# A nanobody against a bacterial antidote protein

The addiction module antidote protein of Candidatus Erwinia dacicola poses a problem of mixed chemistry. Its largely helical site sets hydrophobic and aromatic side chains among glutamates and arginines, so a binder must accommodate greasy patches and both signs of charge.

Target sequence: MTNKFNNQQEIVEYLNLQAESGYHRVLIAAIRTVVRDKGVDPVAREACMTIDEVGSTLSGKTEPSFSAILKITKALRLKLHFTIA

Starting nanobody: QVQLQESGGGLVQAGGSLRLSCAASGRTAFIFGVGWFRQAPGKEREFVATIFLQLGETYYTDSVKGRFTISRDNAKNTVYLQMNSLKPDDTAVYYCAAGLKYSEYHPRPGSYDYWGQGTQVTVSS

The two are predicted to dock like this:
């Protein structure tokens, strides 16, 4: 399946849906999917990270820093928002 | 919405092979997991295999491990179930199902949001 998003609203919907499990591996995989759709190179440049740093952060093989995740979400033009469960 | 269409079923002799296809259309970007289930006459629908597309993780019921392989072709929006070393006990209608989010309860049919119509697999002695 190819994950192509038509607009920013779809990206927000997708990420929020995958965040519902509370399982960090799922959310990291969802962010990776969005980054691949947007292009790793422009996202890395906007995040002030190397392509390798973005890749390792989102690989699922390491425990990424929360700071790195926030840099990537900001580069995707997203803000964290909490709601009552 | 998501639509799923199974194909590739048929009649095969024991020991043979079949490959089932589950073609997805519609809002496919949101599909996170695809499962295969089967139902023989008079039995409950049973879990066969699941793939979590973004994680690359696969899961199988014990009776098919080593014989069945779930895989995908992203360019074709299609998930496959390769069934080898088929046995008469594998005879059933096979359904594909798609879920929009991860679930650790993925062997349960209720964890899936969309279902295909089913394809018959018959394995003769």
């Amino acid at each position: 399946m190819t994950n192509k998003f038509n607009n920013q609203q779809e990206i927000v919907e997708y990420l929020n849906l995958q965040a519902e499990s509370g399982y960090h591996r799922v959310l990291i995989a969802a962010i990776r999917t969005v980054v691949r759709d947007k292009g790793v190179d422009p996202v890395a440049r906007e995040a002030c990270m190397t392509i390798d740093e973005v890749g390792s952060t989102l690989s699922g093989k390491t425990e990424p820093s929360f700071s790195a995740i926030l840099k990537i979400t900001k580069a995707l033009r997203l803000k964290l928002h909490f709601t009552i469960a | 919405q998501v639509q799923l269409q199974e194909s590739g079923g048929g009649l095969v002799q024991a020991g043979g092979s079949l490959r089932l296809s589950c073609a997805a259309s519609g809002r496919t970007a949101f599909i996170f997991g695809v499962g295969w289930f089967r139902q023989a006459p008079g039995k409950e629908r049973e879990f066969v295999a699941t793939i979590f597309l973004q994680l690359g993780e696969t899961y199988y019921t014990d009776s098919v491990k080593g014989r069945f392989t779930i895989s995908r072709d992203n360019a074709k929006n299609t998930v496959y179930l390769q069934m080898n070393s088929l046995k008469p006990d594998d005879t059933a209608v096979y359904y594909c199902a798609a879920g929009l989010k991860y679930s650790e309860y993925h062997p349960r049919p209720g964890s899936y949001d969309y279902w295909g119509q089913g394809t018959q697999v018959t394995v003769s002695s």

All structures and outcomes here come from a structure prediction model, and real binding may differ. Numbering is sequential along each chain rather than following an antibody scheme. Each variant is built on and compared with the reference, the best design so far. Residues belong to the nanobody unless marked as the target's.

## The three binding loops

What happens when F30L, F32Y, E57D and Y102K are combined? In CDR1, F30 lies against target F5, E10, E13 and Y14, and F32 against target Q18 and V26. E57 in CDR2 pairs with target R25, while Y102 in CDR3 touches target Y23 and V26. Predicted binding is greatly reduced. The model finds no reliable placement, and no single change can be blamed.

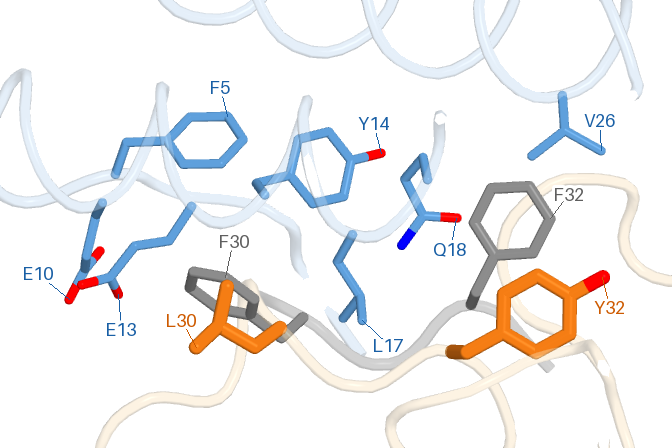
F30L and F32Y near target F5, Y14, Q18 and V26, with old side chains gray, new ones orange and target residues blue. Only one of the repeated predictions is pictured each time, with dashes for its possible hydrogen bonds; the text counts only contacts that most of the models share.

How does T58I fare, at a CDR2 position with no steady target contact? The variant is superior by the score and becomes the reference. I58 makes no lasting contact either, but Y102 gains a hydrogen bond to target R25, suggesting an indirect effect on how the loops sit.

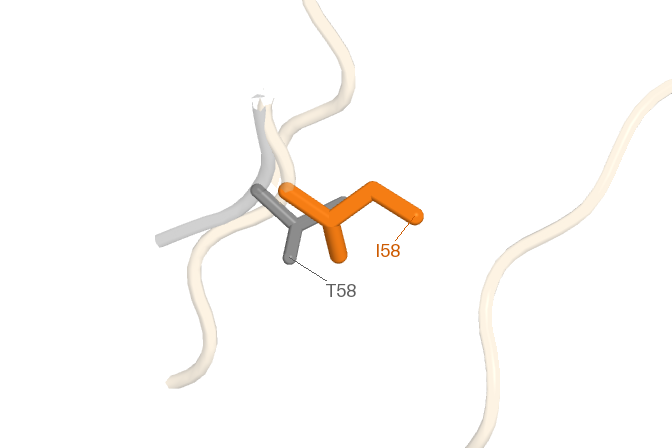
T58I, with no target residue close enough to draw.

What does K101R do in CDR3, where lysine rests on target L17 and forms a salt bridge with target E20? Predicted binding is essentially unchanged, so the reference stays. Arginine keeps both contacts, as suits another long, positive side chain.

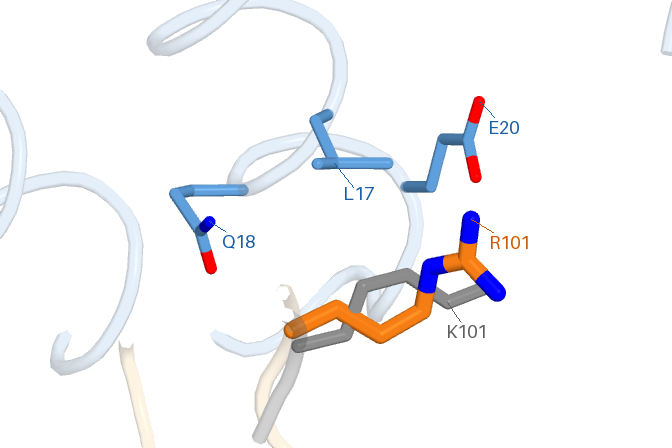
K101R beside target L17, Q18 and E20.

And F30I, Q54I, L55S and K101E together? F30 and K101 have the contacts already described. In CDR2, Q54 hydrogen-bonds to target Y14, touches target T33 and bonds through its backbone to target R32, while L55 covers target R25, V26 and A29. The variant is far inferior by the score, with no dependable pose. Lost packing and an acid facing target E20 are plausible but inseparable causes.

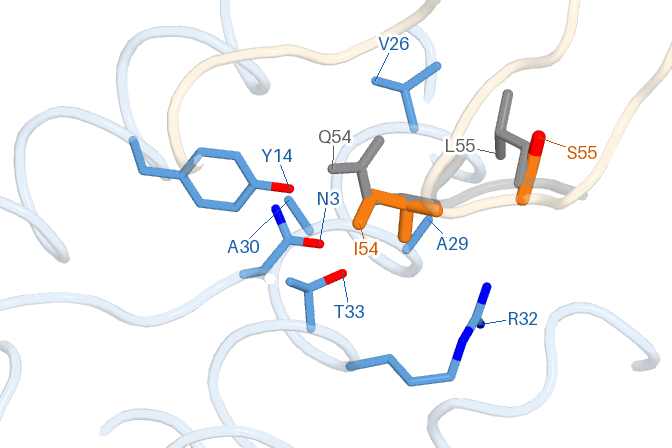
Q54I and L55S, laid onto the earlier pose, near target Y14, V26, A29 and T33.

## Around target Y14 and Q18

What follows from Q54E alone, which puts an acid in place of the amide bonded to target Y14? Predicted binding is reduced. E54 keeps the contacts with target R32 and T33 and gains a salt bridge to target R36, but loses the bond to target Y14. Hydrogen bonds from Y102 to target R25 and from E104 to target Y23 also vanish. The new charge pair may draw the binder out of register.

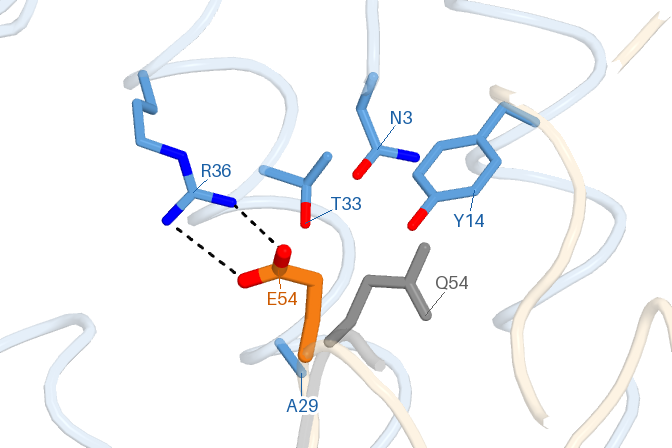
Q54E among target Y14, T33 and R36.

How does F30K fare, given that the ring touches target E10 and E13 as well as target F5 and Y14? The variant is far inferior by the score. Despite the nearby acids, K30 finds no steady partner. The R27 salt bridge to target E13 disappears, as do the bonds from Q54 to target Y14 and Y102 to target R25. This patch apparently needs a broad nonpolar face more than a complementary charge.

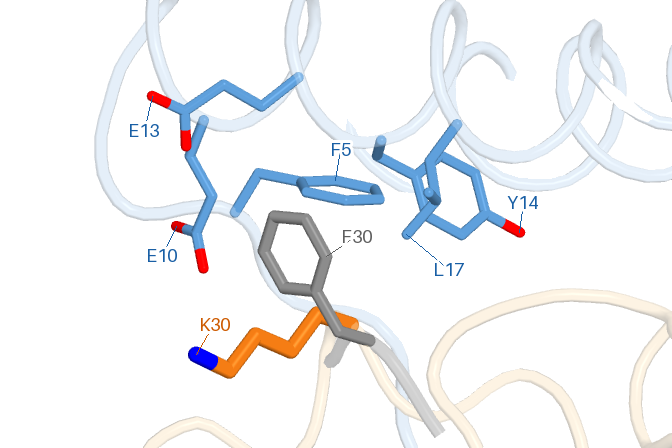
F30K near target F5, E10, E13 and Y14.

What does L100W bring to a CDR3 position whose backbone bonds to target Q18? Predicted binding is reduced. Tryptophan keeps that bond and adds packing against target L17, so the contacts do not explain the decline.

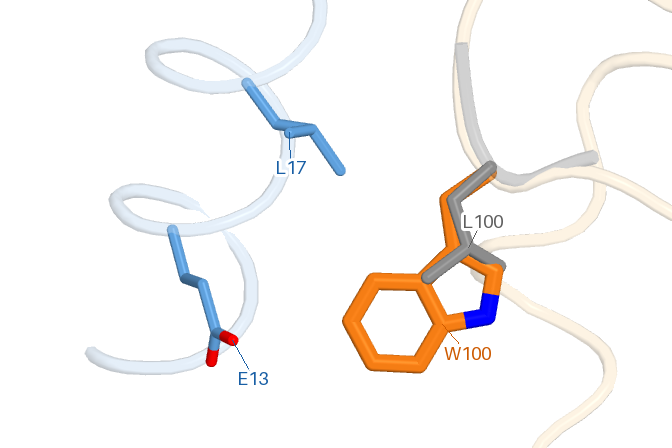
L100W beside target E13 and L17.

What about F32S, which removes the ring lying on target Q18 and V26? The variant scores as far inferior. Serine only grazes target Q18, and framework N74 loses a backbone hydrogen bond with target T2. The small side chain probably leaves a gap in the packing.

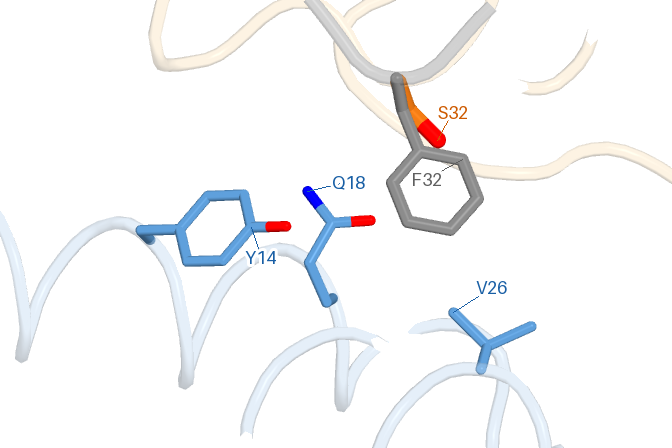
F32S near target Y14, Q18 and V26.

## From target L17 to A29

What is the effect of K101I on a position that meets both target L17 and E20? Predicted binding is reduced. Isoleucine still touches the leucine but cannot form the salt bridge. Since arginine is tolerated here, the positive charge is probably what counts.

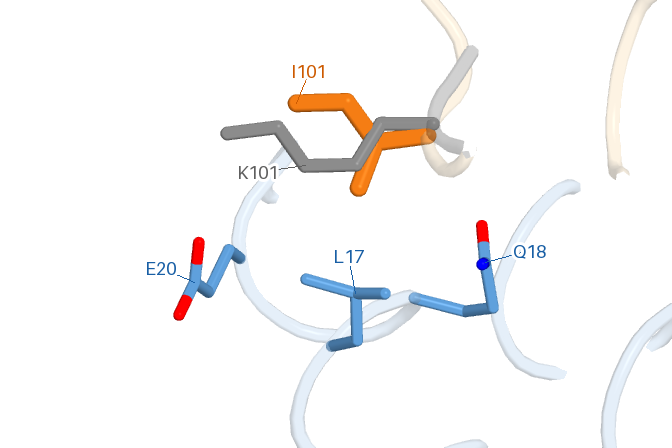
K101I beside target L17, Q18 and E20.

How do R27N, E57D, K101V and Y102F behave together? R27 in CDR1, E57 and K101 form salt bridges with target E13, R25 and E20 respectively, and Y102 hydrogen-bonds to target R25. The variant is far inferior by the score and has no trustworthy pose. Removing or shortening several polar groups at once may be too much, though their separate costs are unclear.

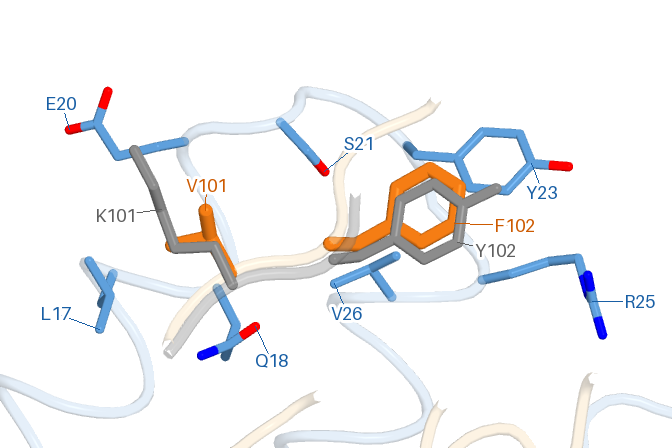
Y102F and K101V near target L17, E20, Y23, R25 and V26.

What does L55P do where leucine covers target R25, V26 and A29? Predicted binding is sharply reduced, and the model cannot place the binder with confidence. Proline offers less nonpolar reach and restricts the backbone, either of which could matter.

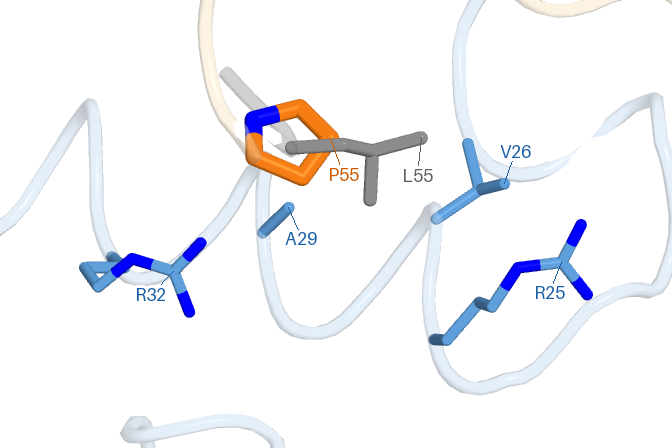
L55P near target R25, V26 and A29.

And F32Y alone, adding a hydroxyl to the ring on target Q18 and V26? By the score, it is far inferior. Tyrosine keeps both contacts, yet hydrogen bonds are lost from Q54 to target Y14, N74 to target T2 and Y102 to target R25. Taken with the serine result, this suggests a snug site suited to phenylalanine's size and lack of polarity.

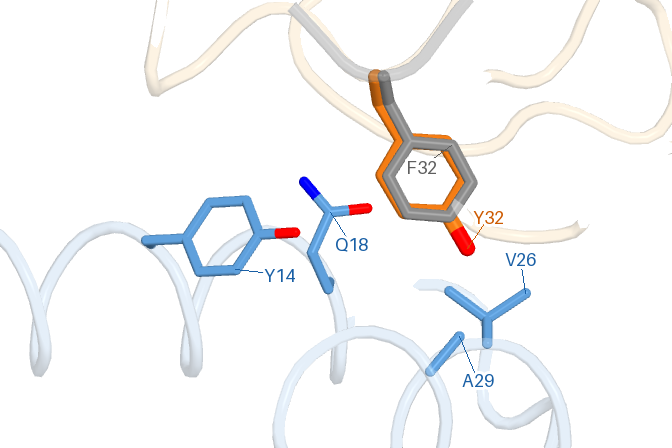
F32Y among target Y14, Q18, V26 and A29.

## CDR3 and the neighboring loops

What comes of G99A, at a CDR3 position without steady target contact? Predicted binding is improved, and this variant, carrying T58I and G99A, becomes the reference. Alanine gains no contact. It may help by limiting the loop's flexibility, though that is only an inference.

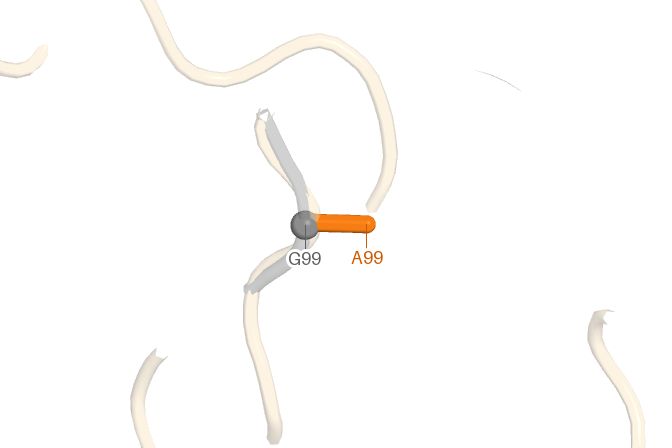
G99A, with no target residue near enough to show.

What if Q54E is combined with I58T, H106Y and P107D? Q54 touches target Y14, R32 and T33, while I58 and the CDR3 residues H106 and P107 have no steady partners. The variant is inferior by the score. E54 again trades target Y14 for target R36, and Y102 loses its bond to target R25, although R27 gains a salt bridge to target E10 and A29 now touches target K4. Both Q54E and the reversal of T58I could contribute, given their separate results.

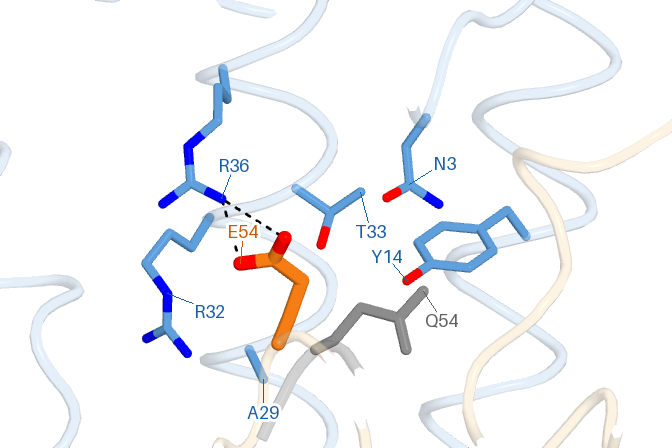
Q54E near target Y14, R32, T33 and R36.

How does the set R27Y, I31K, K101F and E104M fare? R27 and K101 pair with target E13 and E20, I31 in CDR1 touches target M1, and E104 bonds to target Y23. Predicted binding is greatly reduced, with no credible pose. Losing both positive partners of the target's acids is one possible cause among several.

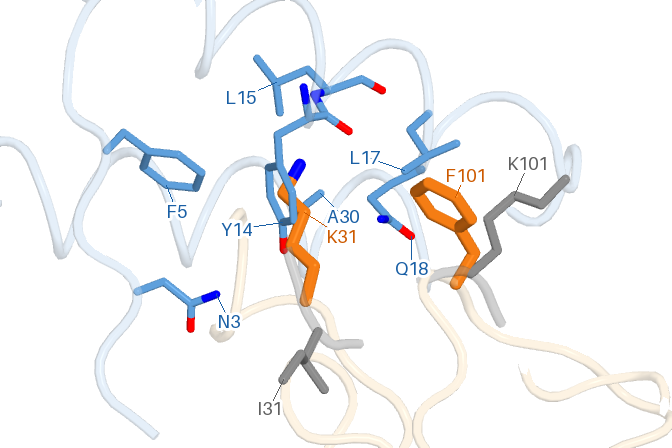
K101F and I31K, laid onto the earlier pose, near target F5, Y14, L17 and Q18.

What does L55E do at the leucine that lies on target R25, V26 and A29? The variant proves far inferior by the score, and no reliable complex emerges. Although an arginine is nearby, this result and the proline one suggest that the position needs leucine's nonpolar coverage.

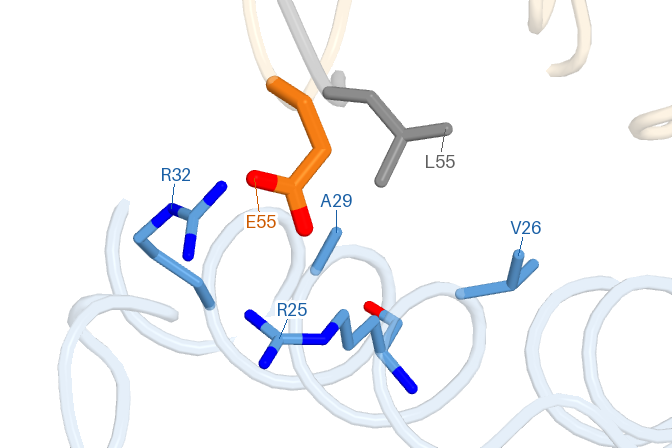
L55E near target R25, V26, A29 and R32.

What about Y102I, replacing the residue that touches target Y23 and V26 and bonds to target R25? Predicted binding is strongly reduced. Isoleucine retains only target V26, and Q54 loses contact with target T33. Hydrophobicity alone seems insufficient without tyrosine's ring or hydroxyl.

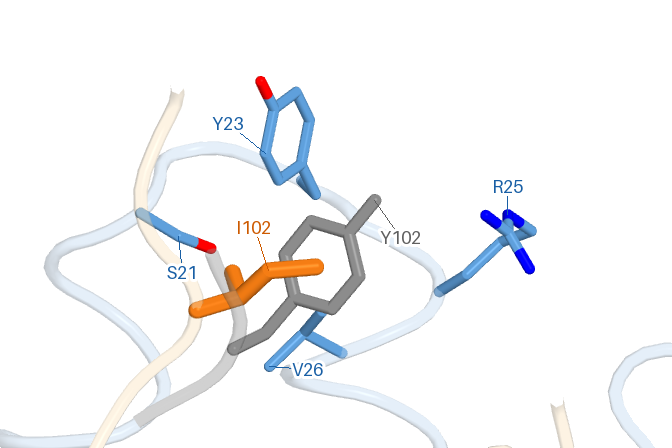
Y102I near target Y23, R25 and V26.

How do Q54A, K101R, E104D and P107D act together? Q54 meets target Y14, R32 and T33, K101 meets target L17 and E20, E104 bonds to target Y23, and P107 has no steady partner. The variant is superior by the score and becomes the reference. A54 rests on target A29 and keeps only its backbone bond to target R32 from before, so the bond to target Y14 appears dispensable. R101 keeps the salt bridge but leaves target L17, D104 both bonds to and packs against target Y23, and D107 makes no steady contact. No single change can take the credit.

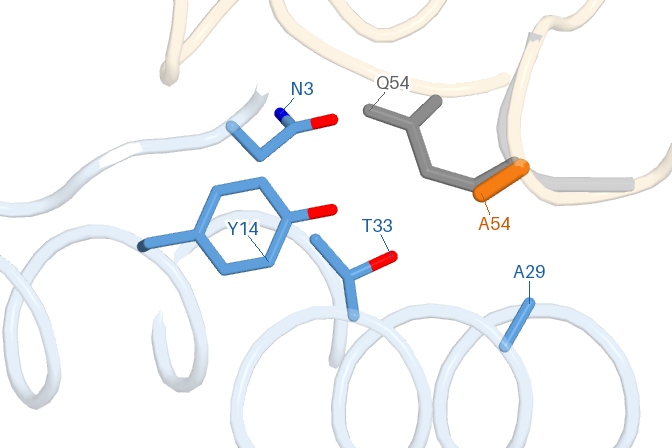
Q54A near target Y14, A29 and T33.

## The whole interface

This last reference is the best design, carrying Q54A, T58I, G99A, K101R, E104D and P107D. It is far superior to the start by the score, and its interface is predicted with confidence.

Final nanobody: QVQLQESGGGLVQAGGSLRLSCAASGRTAFIFGVGWFRQAPGKEREFVATIFLALGEIYYTDSVKGRFTISRDNAKNTVYLQMNSLKPDDTAVYYCAAALRYSDYHDRPGSYDYWGQGTQVTVSS

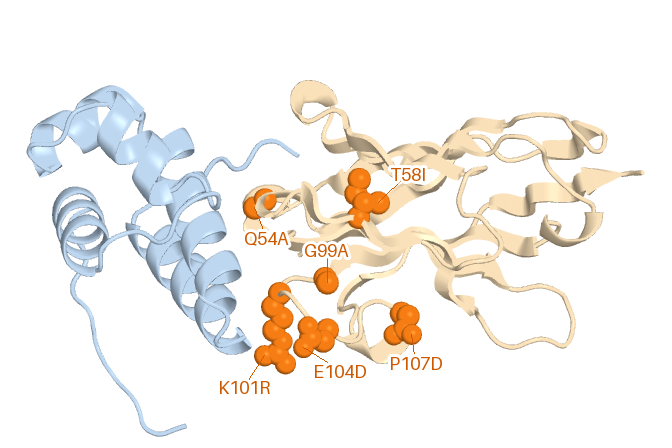
The final complex, with the target pale blue, the binder pale orange and side chains that differ from the start as orange spheres.

The predictions favor a nonpolar and aromatic core: F30 against target Y14 and its neighbors, F32 on target Q18 and V26, L55 over target V26 and A29, and Y102 against target Y23 and V26. Around it, they favor lysine or arginine at 101 for target E20. The best design also pairs R27 with target E10 and E13, E57 with target R25 and D104 with target Y23, while framework N74 and N77 hold the target's N-terminus, though none of these is tested alone. Alanine is accommodated at 54, and I58 and A99 help without steady target contact.

The predictions argue against charges at 30 or 55, proline at 55, serine or tyrosine at 32, and isoleucine at 101 or 102. They also disfavor glutamate at 54 and tryptophan at 100, even though each adds a contact.